# Minibinder changes against Enterococcus FliJ

The target was the flagellar protein FliJ from Enterococcus.

Target sequence: MNQWTNLDTEETLLQAKREEQEKKMKQLEACRSDYQNHFKEIGNFLFRLQLSYQKSNTFTSIETFTTEFSHQSRRLMNGFDECQHYEMIQQQKITQKLDEISFEKRKILLEDQNT

Starting binder: MDFDEMQEEAEEFLEGLREFMEENGPDPDLLEELRPLISGFYRSAEKANDFMSENFGPYFRFRRRRRRRRDD

A model of the two together, with the target as the first chain:
Amino acid sequence: MNQWTNLDTEETLLQAKREEQEKKMKQLEACRSDYQNHFKEIGNFLFRLQLSYQKSNTFTSIETFTTEFSHQSRRLMNGFDECQHYEMIQQQKITQKLDEISFEKRKILLEDQNT
Amino acid sequence: MDFDEMQEEAEEFLEGLREFMEENGPDPDLLEELRPLISGFYRSAEKANDFMSENFGPYFRFRRRRRRRRDD
């Protein structure tokens, strides 16, 4: 197999891998957005609950739930952010390899012109 | 921290909140507002866990679909 054919084969495999990574990234963002919306709705509910019971003997317990919710929701959103960061790094590695192949193909074309 | 552990803790928080409201007597209308928020989160959590376990297995662990009823 000549050098051009080997570069073409690798490029095709990397392009397929990039498409799969982009699909994963889209689904990951959809999951994150769903969680963020649920946490927004639950947060709004807890805020209204605090207002409704601010003079009740249960108010301190409702405040504790609100604080715990903020911790749990932030931790889970950070988990999504970590997954997205990992996927972004993998995508950058694929893009870099594709750029290197494109550069090598241009070098081959320029060498053919000079011959 | 594992993502599935954080999600389990969030689900336990929501169950604790529901139990608190049932025991400490907020009006029934507020409890009925909470119910769809909890079930909506559980549905999204199941879909996310299926996706994450299939696509990010080394980064994510999920076992909640087969929870045993230990008090049965």

All structures and binding outcomes here were computed, not measured in experiments.

## The faces of the binder's helices

The first mutant made two changes to the starting binder, which served as the template: L17V and G40A. L17, in helix 1, had packed against target L46 and F65, while the backbone of G40, in helix 2, hydrogen-bonded to target H38. The mutant came out behind in the prediction. The shorter valine reached F65 but not L46, and A40 only grazed H38. Either loss could have mattered.

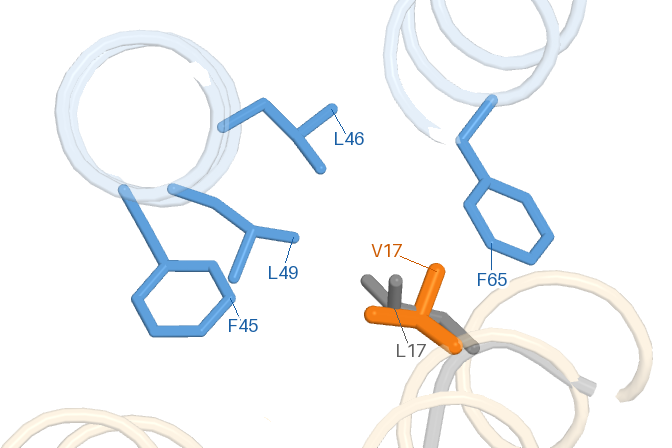
Binder L17V near target F45, L46, L49 and F65, with the old side chain gray, the new one orange and target residues blue. In every panel, a dashed line is a polar contact in that particular model; some don't hold up in repeat predictions, and the text doesn't count them.

Next came Q7E and A45L. Binder Q7 had rested on target Y35 and hydrogen-bonded to it, and A45 had only brushed that ring. This pair was predicted to impair binding severely. No reliable pose emerged, so any crowding or unfavorable charge beside Y35 remained conjecture.

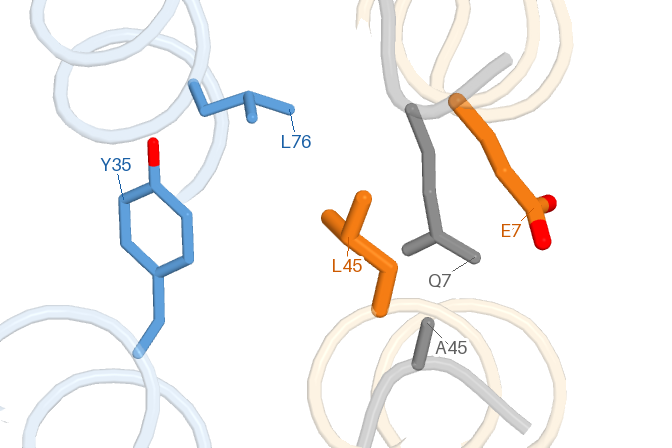
Binder Q7E and A45L with target Y35 and L76.

A45L was then paired with F51L, whose original helix 2 ring lay against target K24, Q27 and L28. Again the prediction put the mutant far behind. L45 pressed on Y35, L51 traded K24 for C31, and binder F41 lost target H38. Two large setbacks sharing A45L suggested little room at position 45.

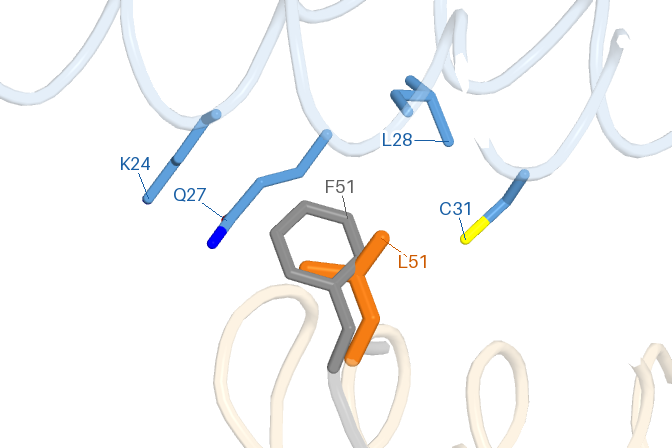
Binder F51L with target K24, Q27, L28 and C31.

E33F and F56Y both changed helix 2. E33 had touched target F45 and formed a salt bridge with R48, and F56 had contacted target K24, L28 and E87. Predicted binding stayed about level, and the template was kept. F33 retained only F45, while Y56 exchanged K24 for C83 and hydrogen-bonded to E87. Either the polar contacts mattered little or gain and loss canceled.

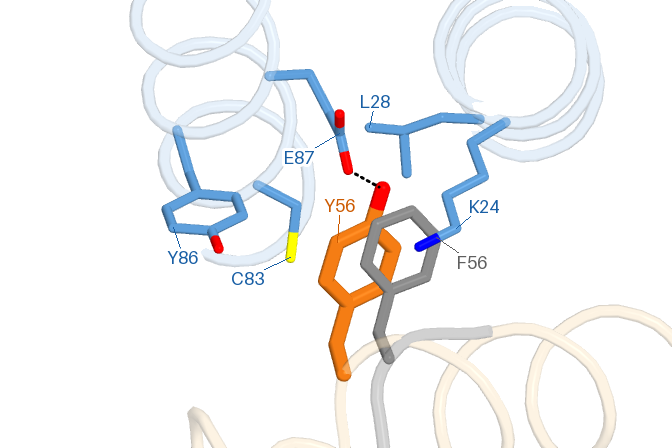
Binder F56Y with target K24, L28, C83, Y86 and E87.

P26I replaced a loop proline that leaned on target Y53, and L34R a helix 2 leucine against target F45. Together they were predicted to impair binding greatly, leaving no trustworthy model of the complex. Losing proline's rigidity or putting charge into a hydrophobic contact were both plausible causes.

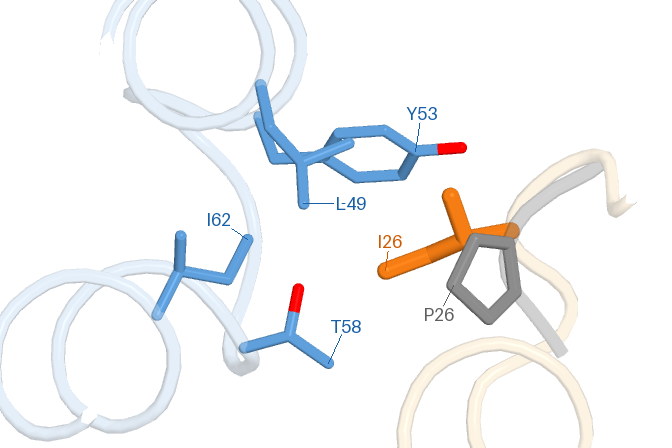
Binder P26I with target L49, Y53, T58 and I62.

F13Y and F20L altered helix 1, where F13 had met target F65, E68 and F69, and F20 had spanned T58, S61, I62 and F65. The mutant came out far behind in the prediction. Y13 hydrogen-bonded to E68 and swapped F69 for Q72, while L20 lost T58 and I62. The new hydrogen bond apparently could not offset the poorer packing.

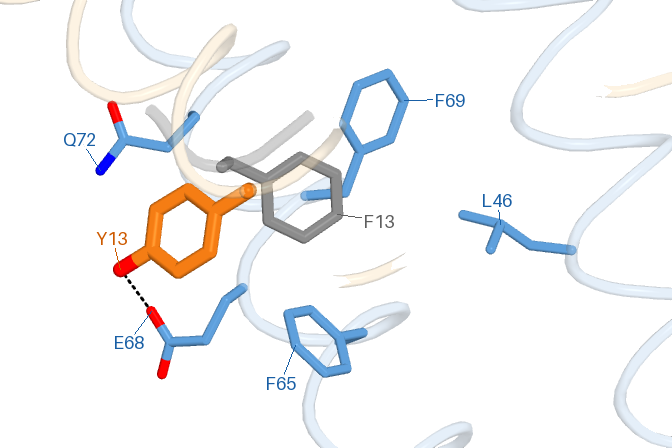
Binder F13Y with target L46, F65, E68, F69 and Q72.

## Helix 2 and its surroundings

E9D shortened a helix 1 residue salt-bridged to target R75, and F51V removed the ring lying on target K24, Q27 and L28. The prediction hardly moved, so neither change was retained. D9 kept the bridge, V51 touched Q27 and C31, and binder K47 gained a salt bridge to target D34. Position 51 seemed not to need a ring, adding to the suspicion about A45L.

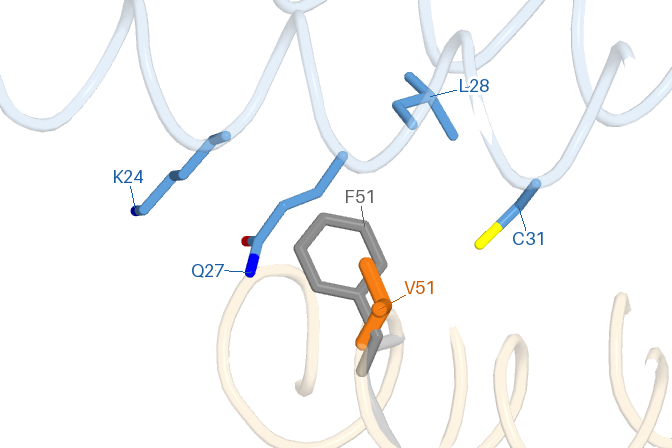
Binder F51V with target K24, Q27, L28 and C31.

In the mutant with M1D and A48P, the original M1 had no consistent target contact, whereas A48 nestled against target C31 and Y35. The changes were predicted to impair binding. D1 remained unengaged and P48 kept the same partners, so contacts offered no explanation. Proline, lacking a backbone NH, may have strained helix 2.

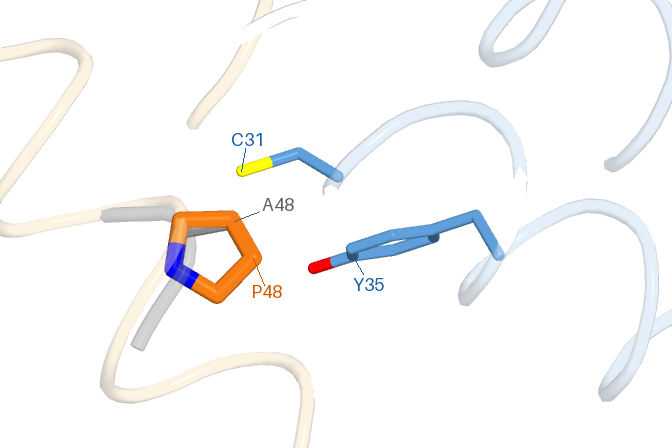
Binder A48P with target C31 and Y35.

D27L changed a loop residue that skimmed target Y53, and Y59F a helix 2 residue with no lasting target partner. In the prediction, this mutant fell behind. Yet the L27 backbone hydrogen-bonded to Y53 and F59 packed on target Y86, so the new contacts did not account for the decline.

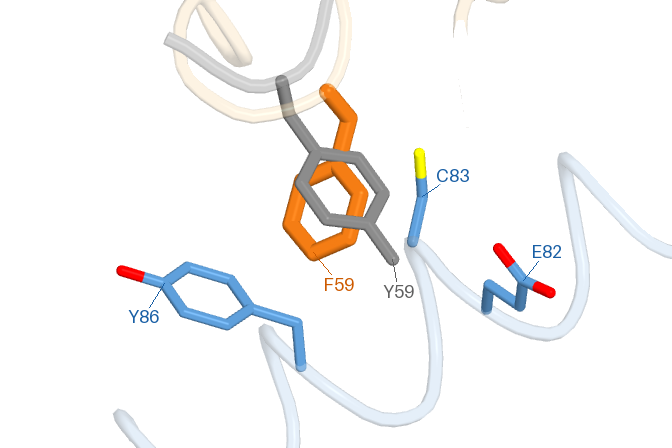
Binder Y59F with target E82, C83 and Y86.

E33L came with F41L. Binder E33 had engaged target F45 and R48, and F41 had sat among target Y35, H38 and F39. A large impairment of binding was predicted. L33 kept only F45, and L41 only Y35. Since the E33F mutant had lost the same salt bridge without falling behind, removal of the F41 ring was the likelier cause.

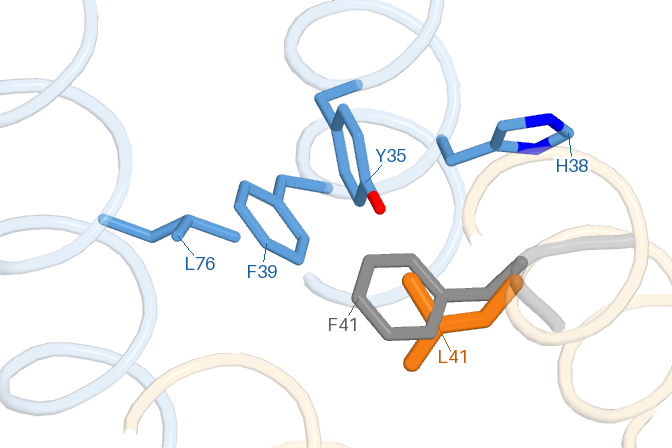
Binder F41L with target Y35, H38, F39 and L76.

## The loop and the helices flanking it

F20I and M21Y changed neighbors in helix 1. F20 had covered target T58, S61, I62 and F65, and M21 had touched target L49. The prediction left the mutant far behind, without a dependable pose. Both mutants lacking F20 had fared badly, suggesting that its broad ring mattered, although the bulkier Y21 might also have interfered.

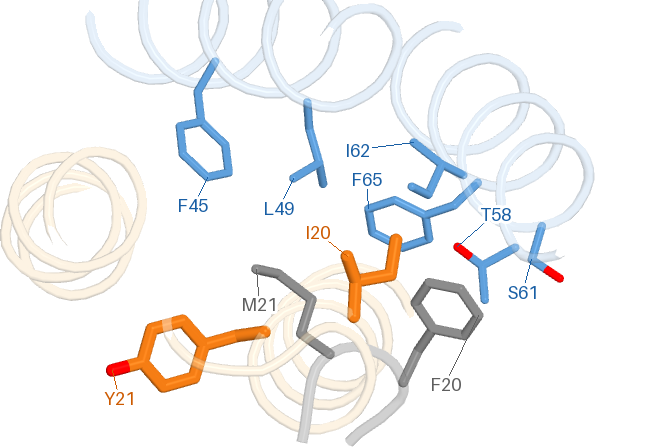
Binder F20I and M21Y with target F45, L49, T58, S61, I62 and F65.

D27S and Y59V revisited the aspartate grazing target Y53 and the tyrosine without a regular partner. Predicted binding was essentially unchanged, and the template stayed. S27 still only skimmed Y53, while V59 packed on target Y86. Reaching Y86 had thus brought no net benefit with either valine or phenylalanine.

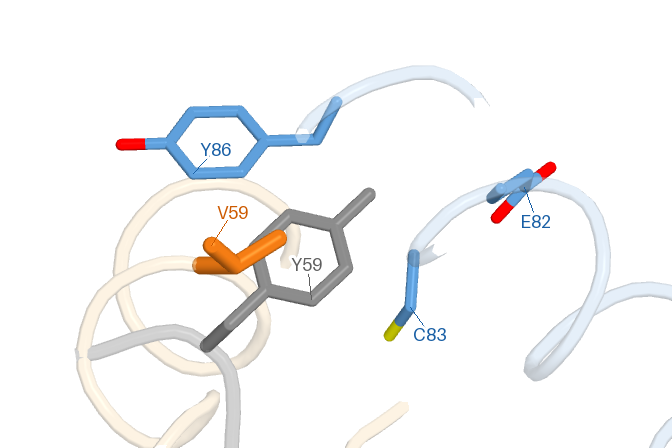
Binder Y59V with target E82, C83 and Y86.

G25L and G40A replaced two glycines. G25, in the loop, had no stable target contact, and G40 made its backbone hydrogen bond to target H38. This mutant came out ahead in the prediction and became the template, carrying both changes forward. L25 packed against target L49, Y53 and T58, and A40 kept the hydrogen bond. Leucine probably covered an underused hydrophobic patch, though alanine may also have steadied helix 2.

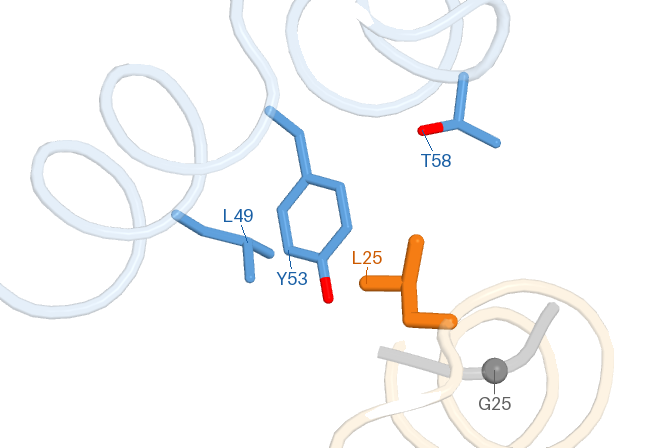
Binder G25L with target L49, Y53 and T58.

D27V and F51Y followed. In this template, D27 brushed target Y53 and F51 contacted target K24, Q27, L28 and C31. The pair was predicted to impair binding. V27 added no real contact, and Y51 hydrogen-bonded to the K24 backbone but lost C31. With leucine and valine both in mutants that fell behind, and serine tolerated, position 27 perhaps preferred a polar side chain.

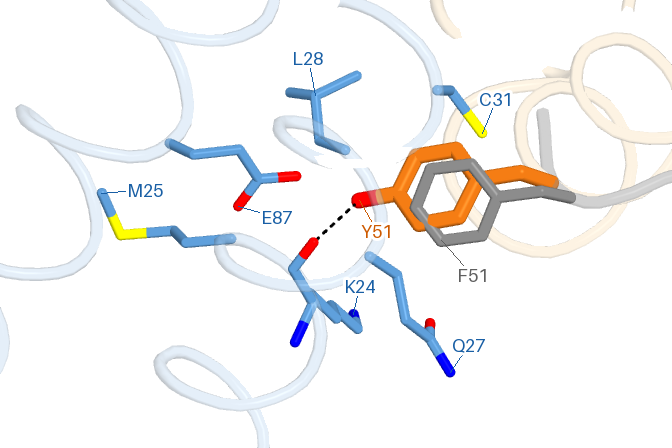
Binder F51Y with target K24, Q27, L28 and C31.

## Helix 1 and the Y53 patch

M6I and Q7L were tried together. Binder M6 had lain against target R75 and L76, and Q7 had hydrogen-bonded to target Y35. The mutant trailed the template in the prediction. I6 kept its partners, while L7 packed on Y35 and L76 but could not form the hydrogen bond. That loss, or isoleucine's lower helix propensity, might have been responsible.

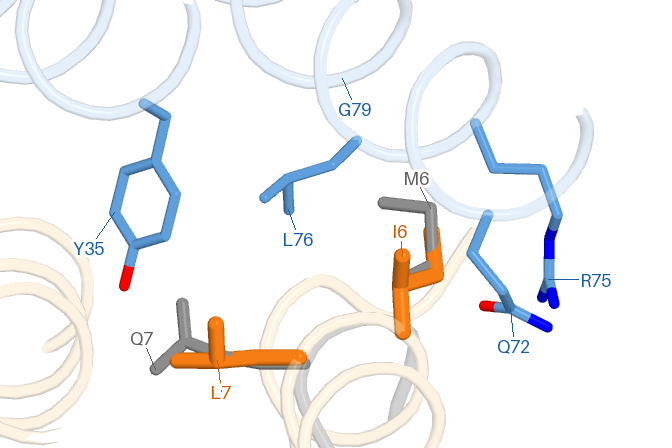
Binder M6I and Q7L with target Y35, R75 and L76.

E9K reversed the charge paired with target R75, and L25A trimmed the leucine on target L49, Y53 and T58. Impaired binding was predicted. K9 lost the salt bridge and touched target Q72, while A25 made no sustained contact. This fit a useful role for L25, but repulsion between K9 and R75 could also have contributed.

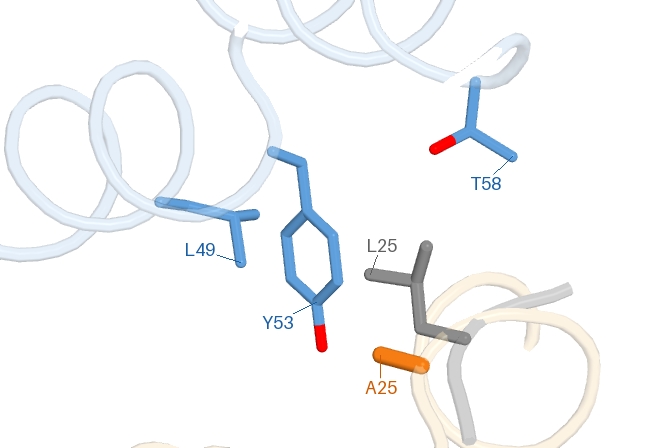
Binder L25A with target L49, Y53 and T58.

A10V and N24Y enlarged two helix 1 residues. A10 had just grazed target Q72 and L76, and N24 target T58. The changes were predicted to improve binding, and both entered the template. V10 packed on target F39, whereas Y24 still only skimmed T58. Target I62 now met binder L25 instead of F20. Valine plausibly filled a gap, although an indirect effect of Y24 could not be excluded.

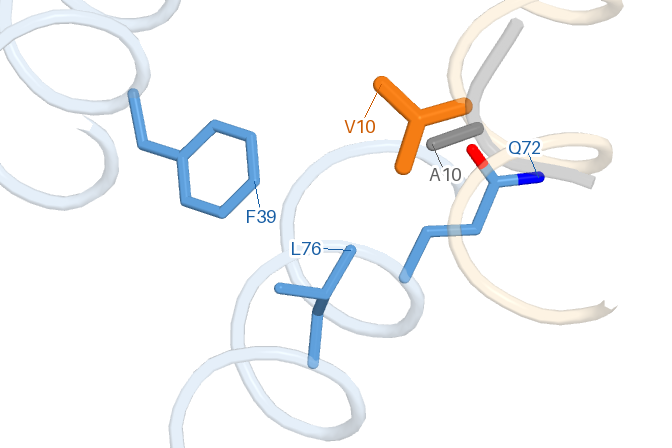
Binder A10V with target F39, Q72 and L76.

E9L replaced the salt-bridge partner of target R75, and L30D a helix 2 leucine resting on target Y53. The prediction placed the mutant about even with the template, which was retained. L9 made only glancing contact with Q72 and R75, while D30 touched L49 and Y53 and hydrogen-bonded to the latter. The R75 bridge appeared dispensable, at least alongside D30.

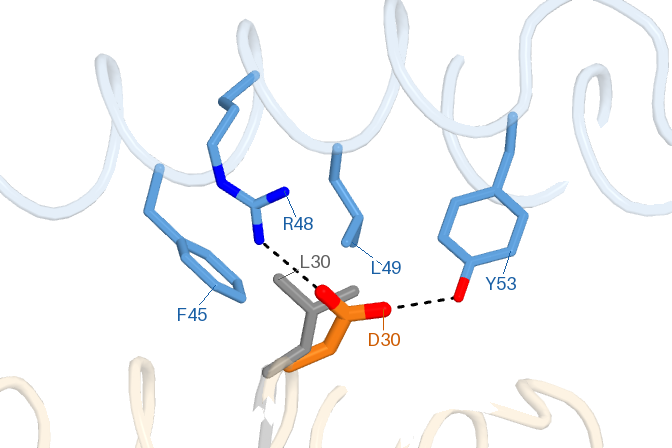
Binder L30D with target F45, R48, L49 and Y53.

V10I extended the valine on target F39, and F13M replaced the ring against target L46, F65, E68 and F69. Predicted binding held roughly steady, so neither was adopted. I10 reached F39, F69, Q72 and L76, while M13 exchanged L46 for Q72 and binder F20 lost target F65. The packing seemed to have been redistributed without a net gain.

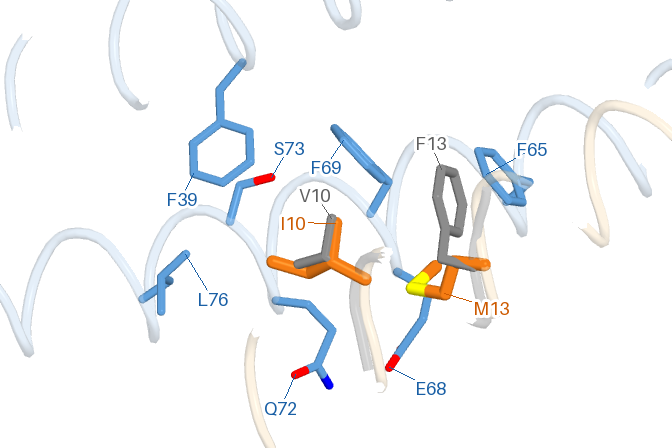
Binder V10I and F13M with target F39, F65, E68, F69, Q72 and L76.

## The interface as a whole

The best design carried A10V, N24Y, G25L and G40A. It came out far ahead of the starting binder in the prediction, with a confidently modelled interface.

Final binder: MDFDEMQEEVEEFLEGLREFMEEYLPDPDLLEELRPLISAFYRSAEKANDFMSENFGPYFRFRRRRRRRRDD

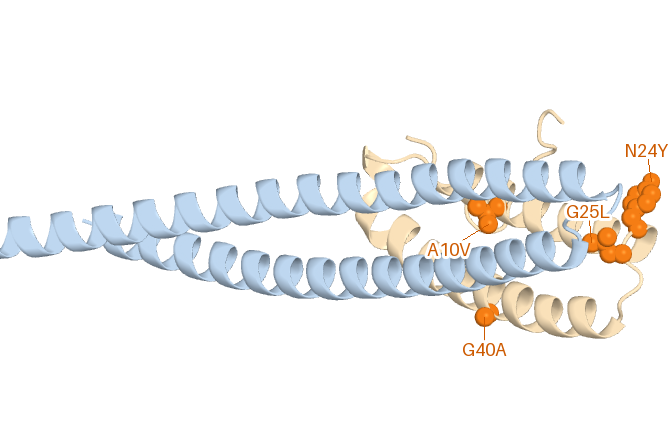
The final complex, with the target pale blue, the binder pale orange and side chains that differ from the start as orange spheres.

Every mutant carried two changes, so preferences at single positions remained inferences. The predictions favored a continuous hydrophobic face on the binder: valine or isoleucine at 10 against target F39, L17 against target L46 and F65, and L25 on the patch around target L49 and Y53. They also favored keeping broad rings at binder F20, over target T58, S61 and F65, and at F41, among target Y35, H38 and F39. Beside target Y35, they preferred the hydrogen-bonding binder Q7 and small alanines at 45 and 48.

Binder positions 13 and 51 tolerated methionine and valine, respectively, and the salt bridges to target R48 and R75 looked replaceable. The predictions argued against shrinking binder L17, F20, L25 or F41, adding bulk at 45 or placing proline at 48. More tentatively, they disfavored arginine at 34, lysine at 9 and hydrophobic side chains at 27. Both predicted gains came with new hydrophobic packing where a small binder residue had scarcely reached the target.